# Reading a minibinder interface on a Streptococcus suis DUF1310 protein

An arginine stood out from the target's sheet, ringed by acidic side chains from the binder. Around it lay the rest of the site: neighbouring strands, a loop carrying a proline and a methionine, and a helix presenting a tyrosine and a glutamate. The target was a DUF1310 family protein from Streptococcus suis, possibly a single domain of it, and the binder was an 89-residue miniprotein.

Target sequence: MKTWQKWLAGTLASITILIGLGVMYHMNKEQELREEMIKIVESDEAKKLFEEELKYLDPKALTEDGLIKTYEVDYDSLEKNPMNGFSVHLIINADKDTYLRVHLGRYSTDGGFEISGVDESDRFSELIN

Starting binder sequence: MSEEEREVAEFERNEEAFVRALRRQKARAEAAGLDPNRVYVVTLENLGRRIRLYFWYNEREGEFDFVFEGVDNRPLFRRITRVVRRVLR

In silico complex, binder last:
């Protein structure tokens, strides 16, 4: 094998390894962030915040008489936001098109979470309004 | 009238100015090509309290996303949210 071919092969292998390490680091970072978001949305603190928000919008929420009867977390919707928080969809009444997008952030001095933003899908707005 | 009701009434008096500022910032976002890495801010003074709206284009959702800072009043939060949602949609 000629010397220039050995140099070329070594350079390409090194670049490939660096790209692979970069991709692996990024994938691990995203998984860690996702696991953290899941832990937060499954917490009692988050459940209380979600229920309070839904009951503010529909006072009979999560009862037979409510417009909002059930909710579930859409784990595929978890997304970091640029304000050091994240968003998640709450799927309403088992209808994927009826959802509330909720932003959670840590803004209190106690380190507690709060809802810092709420956006309604069109179907959600039609249900409530 | 409660303090919460006073804050909502004050916002209602200034709603048109807030909407104009928000439309201006939305136009800037559109002129910049809806860059998802740009965060835009609209500041509102409401009875001496500073409220900051942050918004950005969410490529994943295909629409603007937004959060507030400085709003403790739930009726006011809901009122501003409805206005922002209408303008940014």
């Amino acid at each position: 094998m000629k010397t220039w071919q050995k140099w070329l092969a070594g350079t390409l292998a090194s670049i490939t390894i660096l790209i692979g390490l970069g991709v692996m680091y990024h994938m691990n970072k995203e998984q860690e962030l996702r696991e953290e978001m899941i832990k937060i949305v499954e917490s009692d603190e988050a459940k209380k915040l979600f229920e309070e928000e839904l009951k503010y919008l529909d006072p009979k929420a999560l009862t037979e008489d409510g417009l909002i009867k059930t909710y579930e977390v859409d784990y595929d919707s978890l997304e970091k936001n640029p304000m050091n928080g994240f968003s998640v969809h709450l799927i309403i009444n088992a209808d994927k098109d009826t959802y509330l997008r909720v932003h959670l952030g840590r803004y209190s001095t106690d380190g507690g979470f709060e809802i810092s933003g709420v956006d309604e899908s069109d179907r959600f707005s039609e249900l409530i309004n | 009238m409660s303090e919460e009701e006073r804050e909502v009434a004050e916002f209602e008096r200034n709603e048109e100015a807030f909407v104009r500022a928000l439309r201006r910032q939305k136009a800037r976002a559109e002129a910049a090509g809806l860059d998802p890495n740009r965060v835009y801010v609209v500041t509102l003074e409401n009875l001496g309290r500073r409220i900051r709206l942050y918004f950005w284009y969410n490529e994943r959702e295909g629409e603007f996303d937004f959060v507030f800072e400085g709003v403790d009043n739930r009726p006011l939060f809901r009122r501003i949210t409805r206005v922002v949602r209408r303008v940014l949609r």

Every structure and outcome described here was a computer prediction, and none was measured. Each mutant was made from the baseline, meaning the best design up to that point, and compared with it.

## 1. Y54Q+D65E

Binder Y54, on the second strand, rested against target M83. Binder D65, on the third strand, formed a salt bridge with target R101, the arginine in the sheet, and both packed against and hydrogen-bonded to target H103. With the two replaced, the modelled interaction was about as strong as before, and the baseline stayed.

Q54 still met M83, and E65 kept the salt bridge and hydrogen bond. Some nearby hydrogen bonds disappeared, while binder G70 gained one to target E114. The pair was probably tolerated because each new side chain could do the main job of the old one.

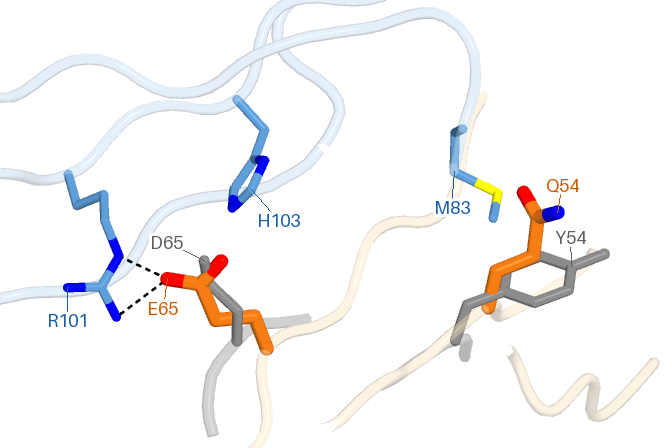
Y54Q+D65E beside target M83, R101 and H103, with old side chains in gray, new ones in orange and target residues in blue. Dashes in these pictures mark polar contacts in a single prediction; the discussion ignores those that don't recur across predictions.

## 2. R78K

Binder R78, on the second helix, lay against Y56 and L57 of the target helix. Lysine in its place was predicted to destabilize the complex greatly, and was dropped.

The mutant had no reliable docked arrangement, so its contacts could not be read. Since the charge was preserved, the loss suggested that arginine's broad, flat end offered something that lysine's small amino group could not.

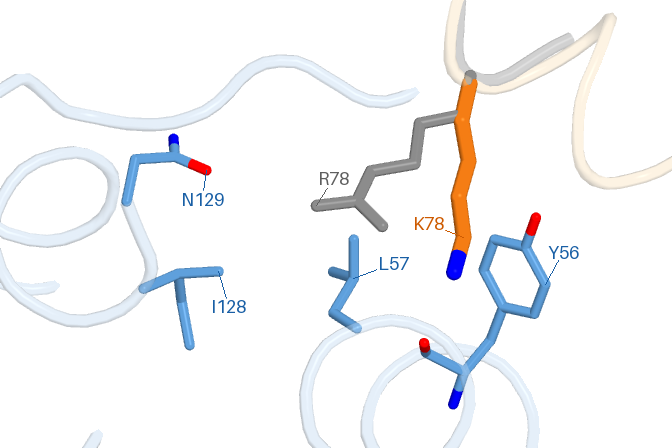
R78K overlaid on the baseline pose, near target Y56 and L57.

## 3. R74K

One helical turn earlier, binder R74 made a salt bridge with target E53 and leaned on target Y56. The modelled interaction got weaker with lysine here, and R74 was retained.

The binder could no longer be placed with confidence. Lysine is shorter and offers fewer hydrogen-bonding directions than arginine, which may have mattered in the setting of this particular baseline.

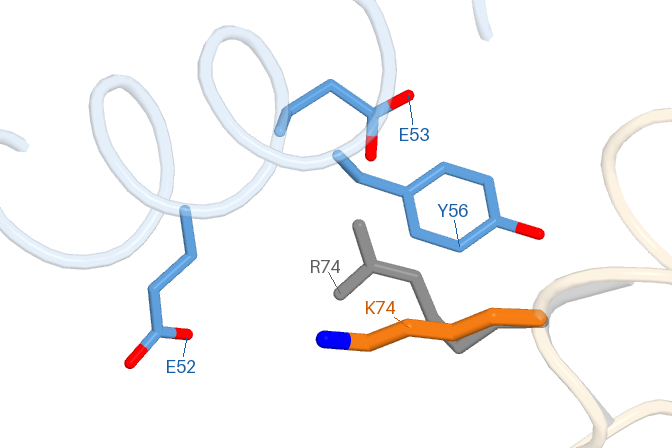
R74K overlaid on the baseline pose, near target E52, E53 and Y56.

## 4. V67A

Binder V67, on the third strand, nestled among target M83, H103 and S116. Trimming it to alanine was predicted to destabilize the complex, so the baseline stood.

No dependable pose emerged. Alanine probably left a gap among those target residues, and it also favors strands less than valine does.

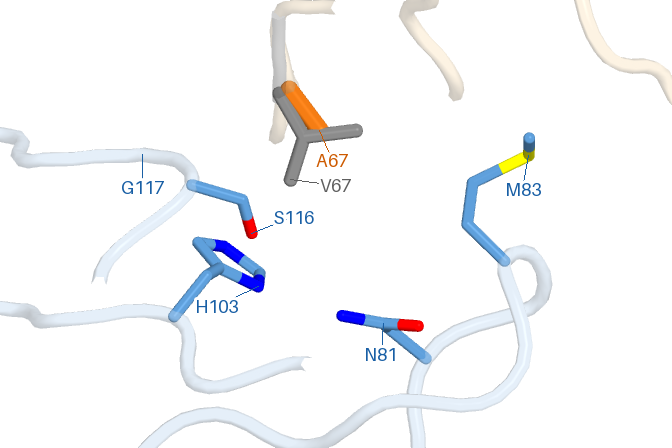
V67A overlaid on the baseline pose, near target M83, H103 and S116.

## 5. T81F

Binder T81, on the second helix, only grazed target V118. When it became phenylalanine, the modelled interaction got much weaker, and the mutation was discarded.

The docking was too uncertain to show where the ring went. A light contact need not mean spare room, and the ring may have crowded the target strand or the binder's own core.

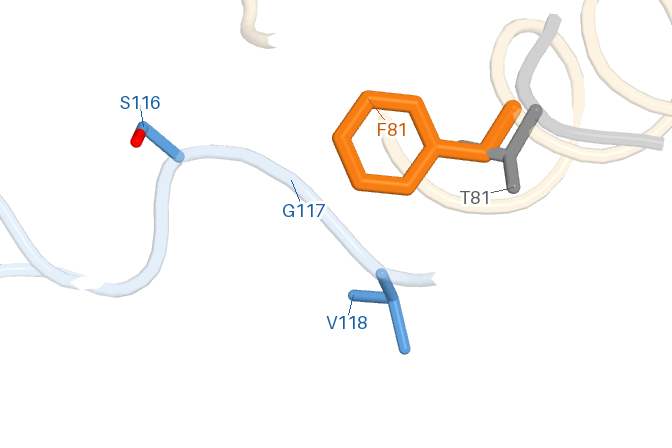
T81F beside target S116, G117 and V118.

## 6. E5R

Binder E5 sat on the first helix and had no lasting contact with the target. Reversing its charge was predicted to destabilize the complex severely, and E5 stayed.

The mutant gave no trustworthy pose, and interface contacts did not explain the result. Acidic residues near a helix's N-terminus often steady it, so an effect on the binder's fold was one possibility.

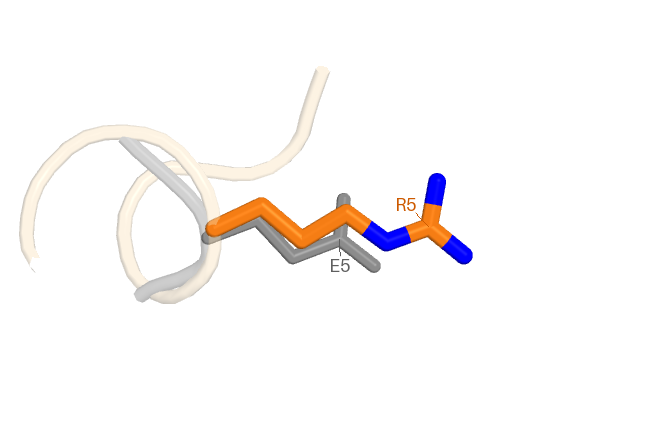
E5R overlaid on the baseline pose, with no target residue close enough to draw.

## 7. F66T

Binder F66, on the third strand, brushed lightly past target H103, G117 and V118. Threonine left the modelled interaction essentially unchanged and was not adopted.

T66 hydrogen-bonded to target D119. Elsewhere, binder W56 took up contact with target M83 as V67 lost it, and binder R60 gave up a hydrogen bond to the backbone of target L78. These gains and losses apparently balanced.

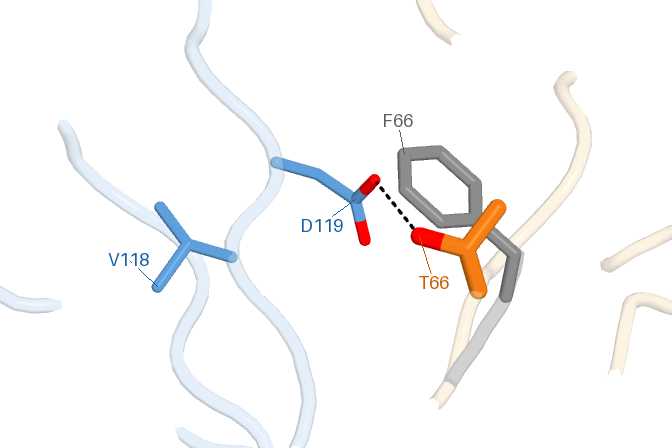
F66T beside target V118 and D119.

## 8. E61P+R82H

Binder E61, in the loop between the second and third strands, paired with target R101 and hydrogen-bonded to target H89, though it also lay near the like charge of target E79. Binder R82, on the second helix, made no consistent target contact. Together the mutations weakened the modelled interaction, and neither was kept.

The binding geometry became uncertain. Proline would remove the carboxylate and constrain the loop, making it the likelier cause, but R82H was never tested separately.

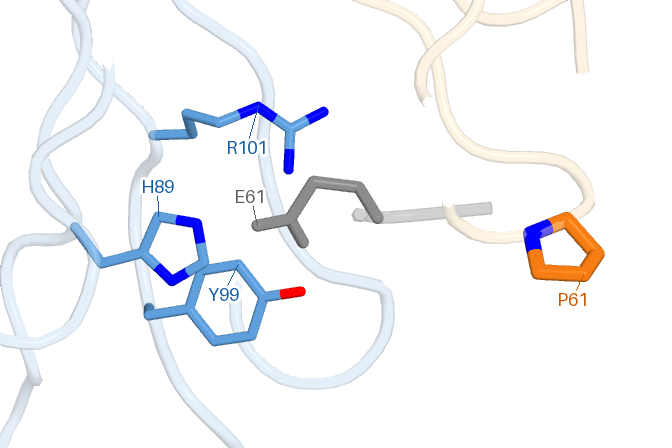
E61P overlaid on the baseline pose, near target H89, Y99 and R101.

## 9. V39M+V67T

Binder V39, in a loop, touched target P82, while binder V67 sat among target M83, H103 and S116. This pair was predicted to destabilize the complex, leaving the baseline in place.

There was no convincing pose to inspect. Threonine has nearly valine's shape but swaps a methyl for a hydroxyl. Taken with V67A, the result fitted a need for nonpolar bulk at position 67, although the longer M39 could also have been responsible.

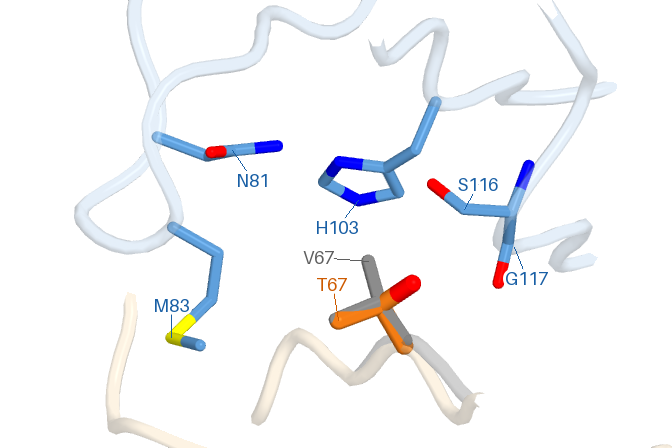
V67T overlaid on the baseline pose, near target M83, H103 and S116.

## 10. R78F

Binder R78, lying against target Y56 and L57, was now replaced by phenylalanine. The modelled interaction got far weaker, and arginine remained.

The mutant did not settle into a credible position. A ring might seem suited to tyrosine and leucine neighbours, but flat, nonpolar surface alone was apparently insufficient. Phenylalanine has no polar tip to engage water or the nearby target E53.

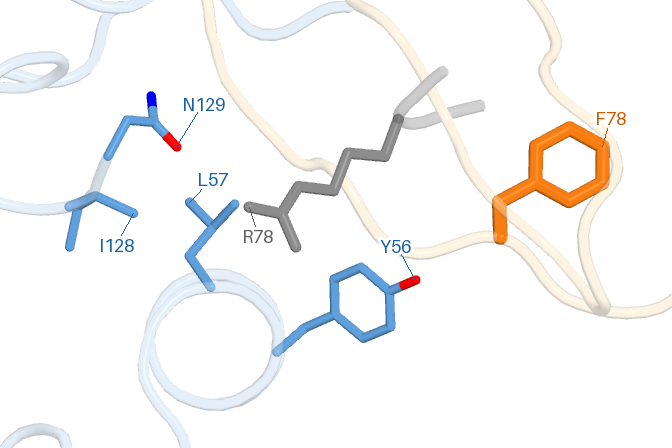
R78F overlaid on the baseline pose, near target Y56 and L57.

## 11. L34G+E45Q

Binder L34 was in a loop and binder E45 on the first strand, and neither had a persistent contact with the target. The pair was predicted to stabilize the complex, and this mutant became the baseline.

The new residues also stayed clear of the target. At the interface, binder R78 gained a salt bridge with target E53, and binder R74 stopped packing on target Y56. Glycine may have eased the loop, or losing a negative charge may have suited the target's many acidic residues. The effect seemed indirect and could not be assigned to either mutation.

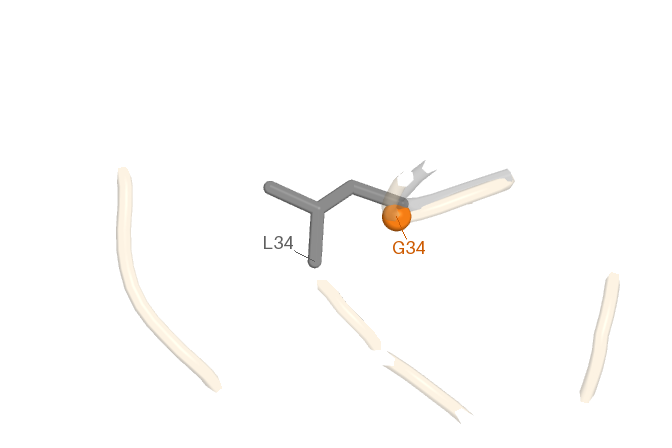
L34G, with no target residue close enough to draw.

## 12. R74K

In the new baseline, binder R74 formed a salt bridge with target E53 and a hydrogen bond to the backbone of target I115. Lysine made no appreciable difference to the modelled interaction this time, and the baseline kept R74.

K74 packed against target Y56, but neither it nor binder R78 bridged to E53. The packing may have offset the lost polar contacts. Comparison with mutant 3 showed that the same mutation could fare differently in different backgrounds.

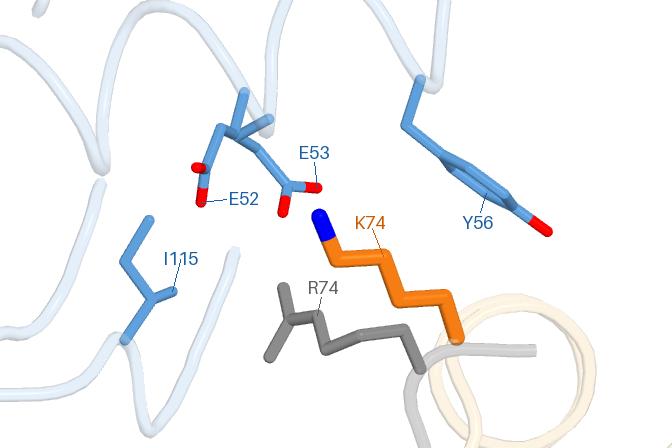
R74K beside target E53, Y56 and I115.

## 13. R78I+R89K

Binder R78 now paired with target E53 and packed on target Y56. Binder R89, the last residue of the chain, formed a salt bridge with target D122. Replacing both was predicted to destabilize the complex substantially, and the mutant was set aside.

Its placement on the target was unreliable. Isoleucine is short, branched and unable to hydrogen-bond through its side chain, so trouble at position 78 would fit the earlier substitutions there. A contribution from R89K could not be excluded.

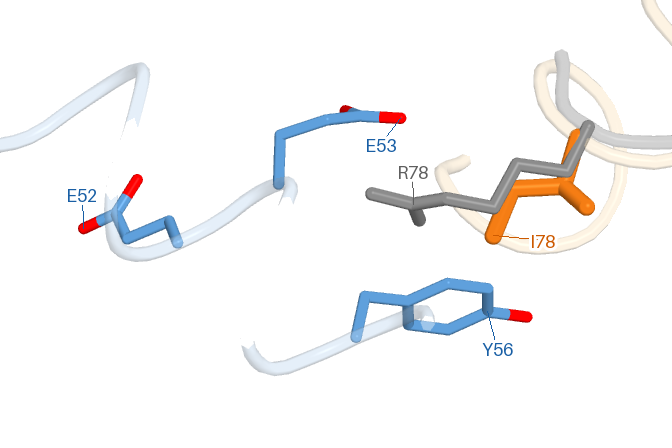
R78I overlaid on the baseline pose, near target E52, E53 and Y56.

## 14. Y54W+R74K

Binder Y54 touched target M83, and binder R74 engaged target E53 and the I115 backbone. With tryptophan and lysine in these positions, the modelled interaction got much weaker, and the baseline was unchanged.

W54 still met M83, and K74 contacted target E53 and Y56. However, the hydrogen bonds from binder E61 to target H89 and from binder D65 to target H103 were gone. R74K alone had been neutral on this baseline, which pointed to Y54W or the combination. The larger ring may have nudged the binder's sheet out of position.

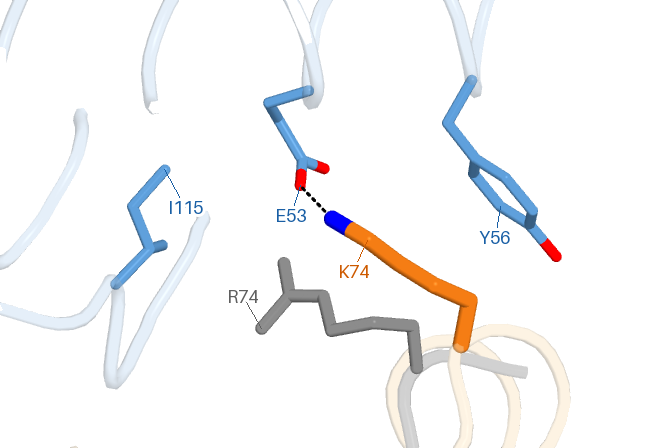
R74K beside target E53, Y56 and I115.

## 15. N58Q+F77H

Binder N58, on the second strand, hydrogen-bonded to target E79. Binder F77, on the second helix, covered target S116, G117 and V118. A large destabilization of the complex was predicted for the double mutant, which was not carried forward.

No well-defined pose resulted. Glycine leaves a flat patch on a strand that a phenyl ring can cover, and the smaller, more polar histidine may have covered it poorly. Lengthening N58 could equally have spoiled its hydrogen bond.

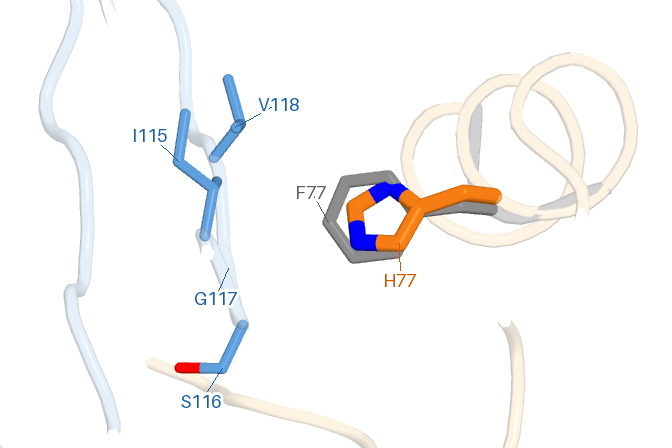
F77H overlaid on the baseline pose, near target S116, G117 and V118.

## 16. R78Y

Binder R78, salt-bridged to target E53 and resting on target Y56, was changed to tyrosine. The modelled interaction got stronger, and the mutant became the baseline.

Y78 hydrogen-bonded to E53 and packed against E53, Y56 and L57, while binder R74 regained its contact with Y56. Tyrosine, like arginine, combines a flat surface with a polar tip, which probably suited this partly nonpolar, partly charged patch. Lysine lacked the flat surface, phenylalanine the tip, and isoleucine both. Lysine and phenylalanine were tested on the earlier baseline, however, so the comparison was imperfect.

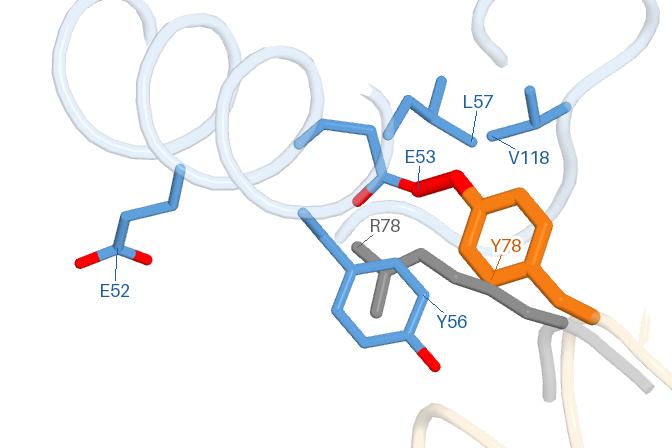
R78Y beside target E53, Y56, L57 and V118.

## 17. R28A

Binder R28, on the first helix, had no regular contact with the target. Alanine there was predicted to stabilize the complex, and the mutation was kept.

A28 did not reach the target either, so contacts offered no explanation. Alanine favors helices and may have helped the binder hold its shape.

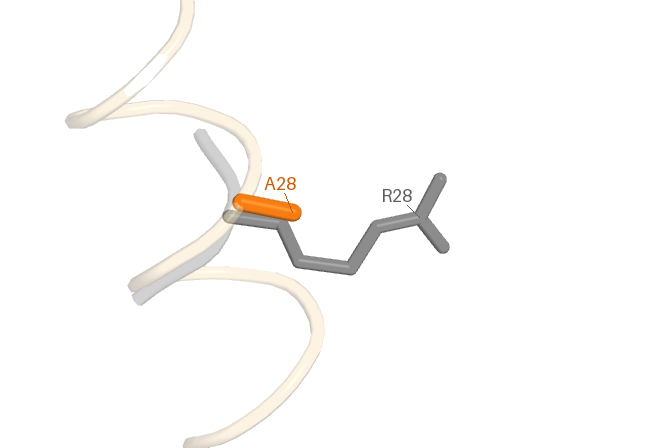
R28A, with no target residue close enough to draw.

## What the predictions favored

The best design overall was mutant 17, which carried R28A+L34G+E45Q+R78Y. Its modelled interaction was much stronger than that of the starting design, and its interface was predicted with confidence.

Final binder sequence: MSEEEREVAEFERNEEAFVRALRRQKAAAEAAGGDPNRVYVVTLQNLGRRIRLYFWYNEREGEFDFVFEGVDNRPLFYRITRVVRRVLR

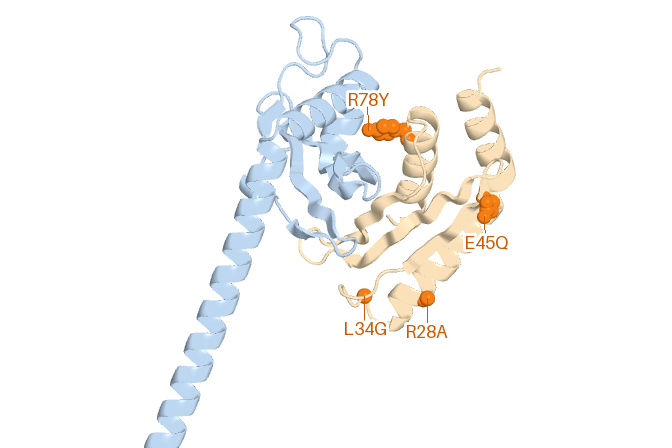
The whole final complex, with the target in pale blue, the binder in pale orange and side chains that differ from the start as orange spheres.

At the target helix bearing E53, Y56 and L57, the predictions favored a flat side chain with a hydrogen-bonding tip at binder position 78, with tyrosine the best of those tried. Arginine was the safer choice at position 74, where lysine was tolerated only in some backgrounds.

Along the target strand from S116 to V118, the final model had the backbone of binder F68 hydrogen-bonded to S116 and the ring of F77 lying across the strand. Binder V67 supplied nonpolar bulk between target M83, H103 and S116, while binder V39, Y54 and W56 covered the target's P82 and M83 loop.

Charged and polar groups surrounded this packing. Binder E61, E63 and D65 gathered around target R101, binder N58 and R60 engaged the region from target D76 to E79, and binder R85 and R89 met the acidic patch at target D119 and E120. Most of these roles were inferred from the modelled structure and were not tested singly.

The predictions argued against lysine or a purely nonpolar side chain at binder position 78, shrinking V67, a bulky ring at 81 and reversing the charge of E5. Tryptophan at 54, proline at 61, threonine at 67 and histidine at 77 were also suspect, though each was tried only alongside another mutation. Finally, three of the four retained mutations lay away from the interface, so positions that never touched the target also shaped the predicted binding.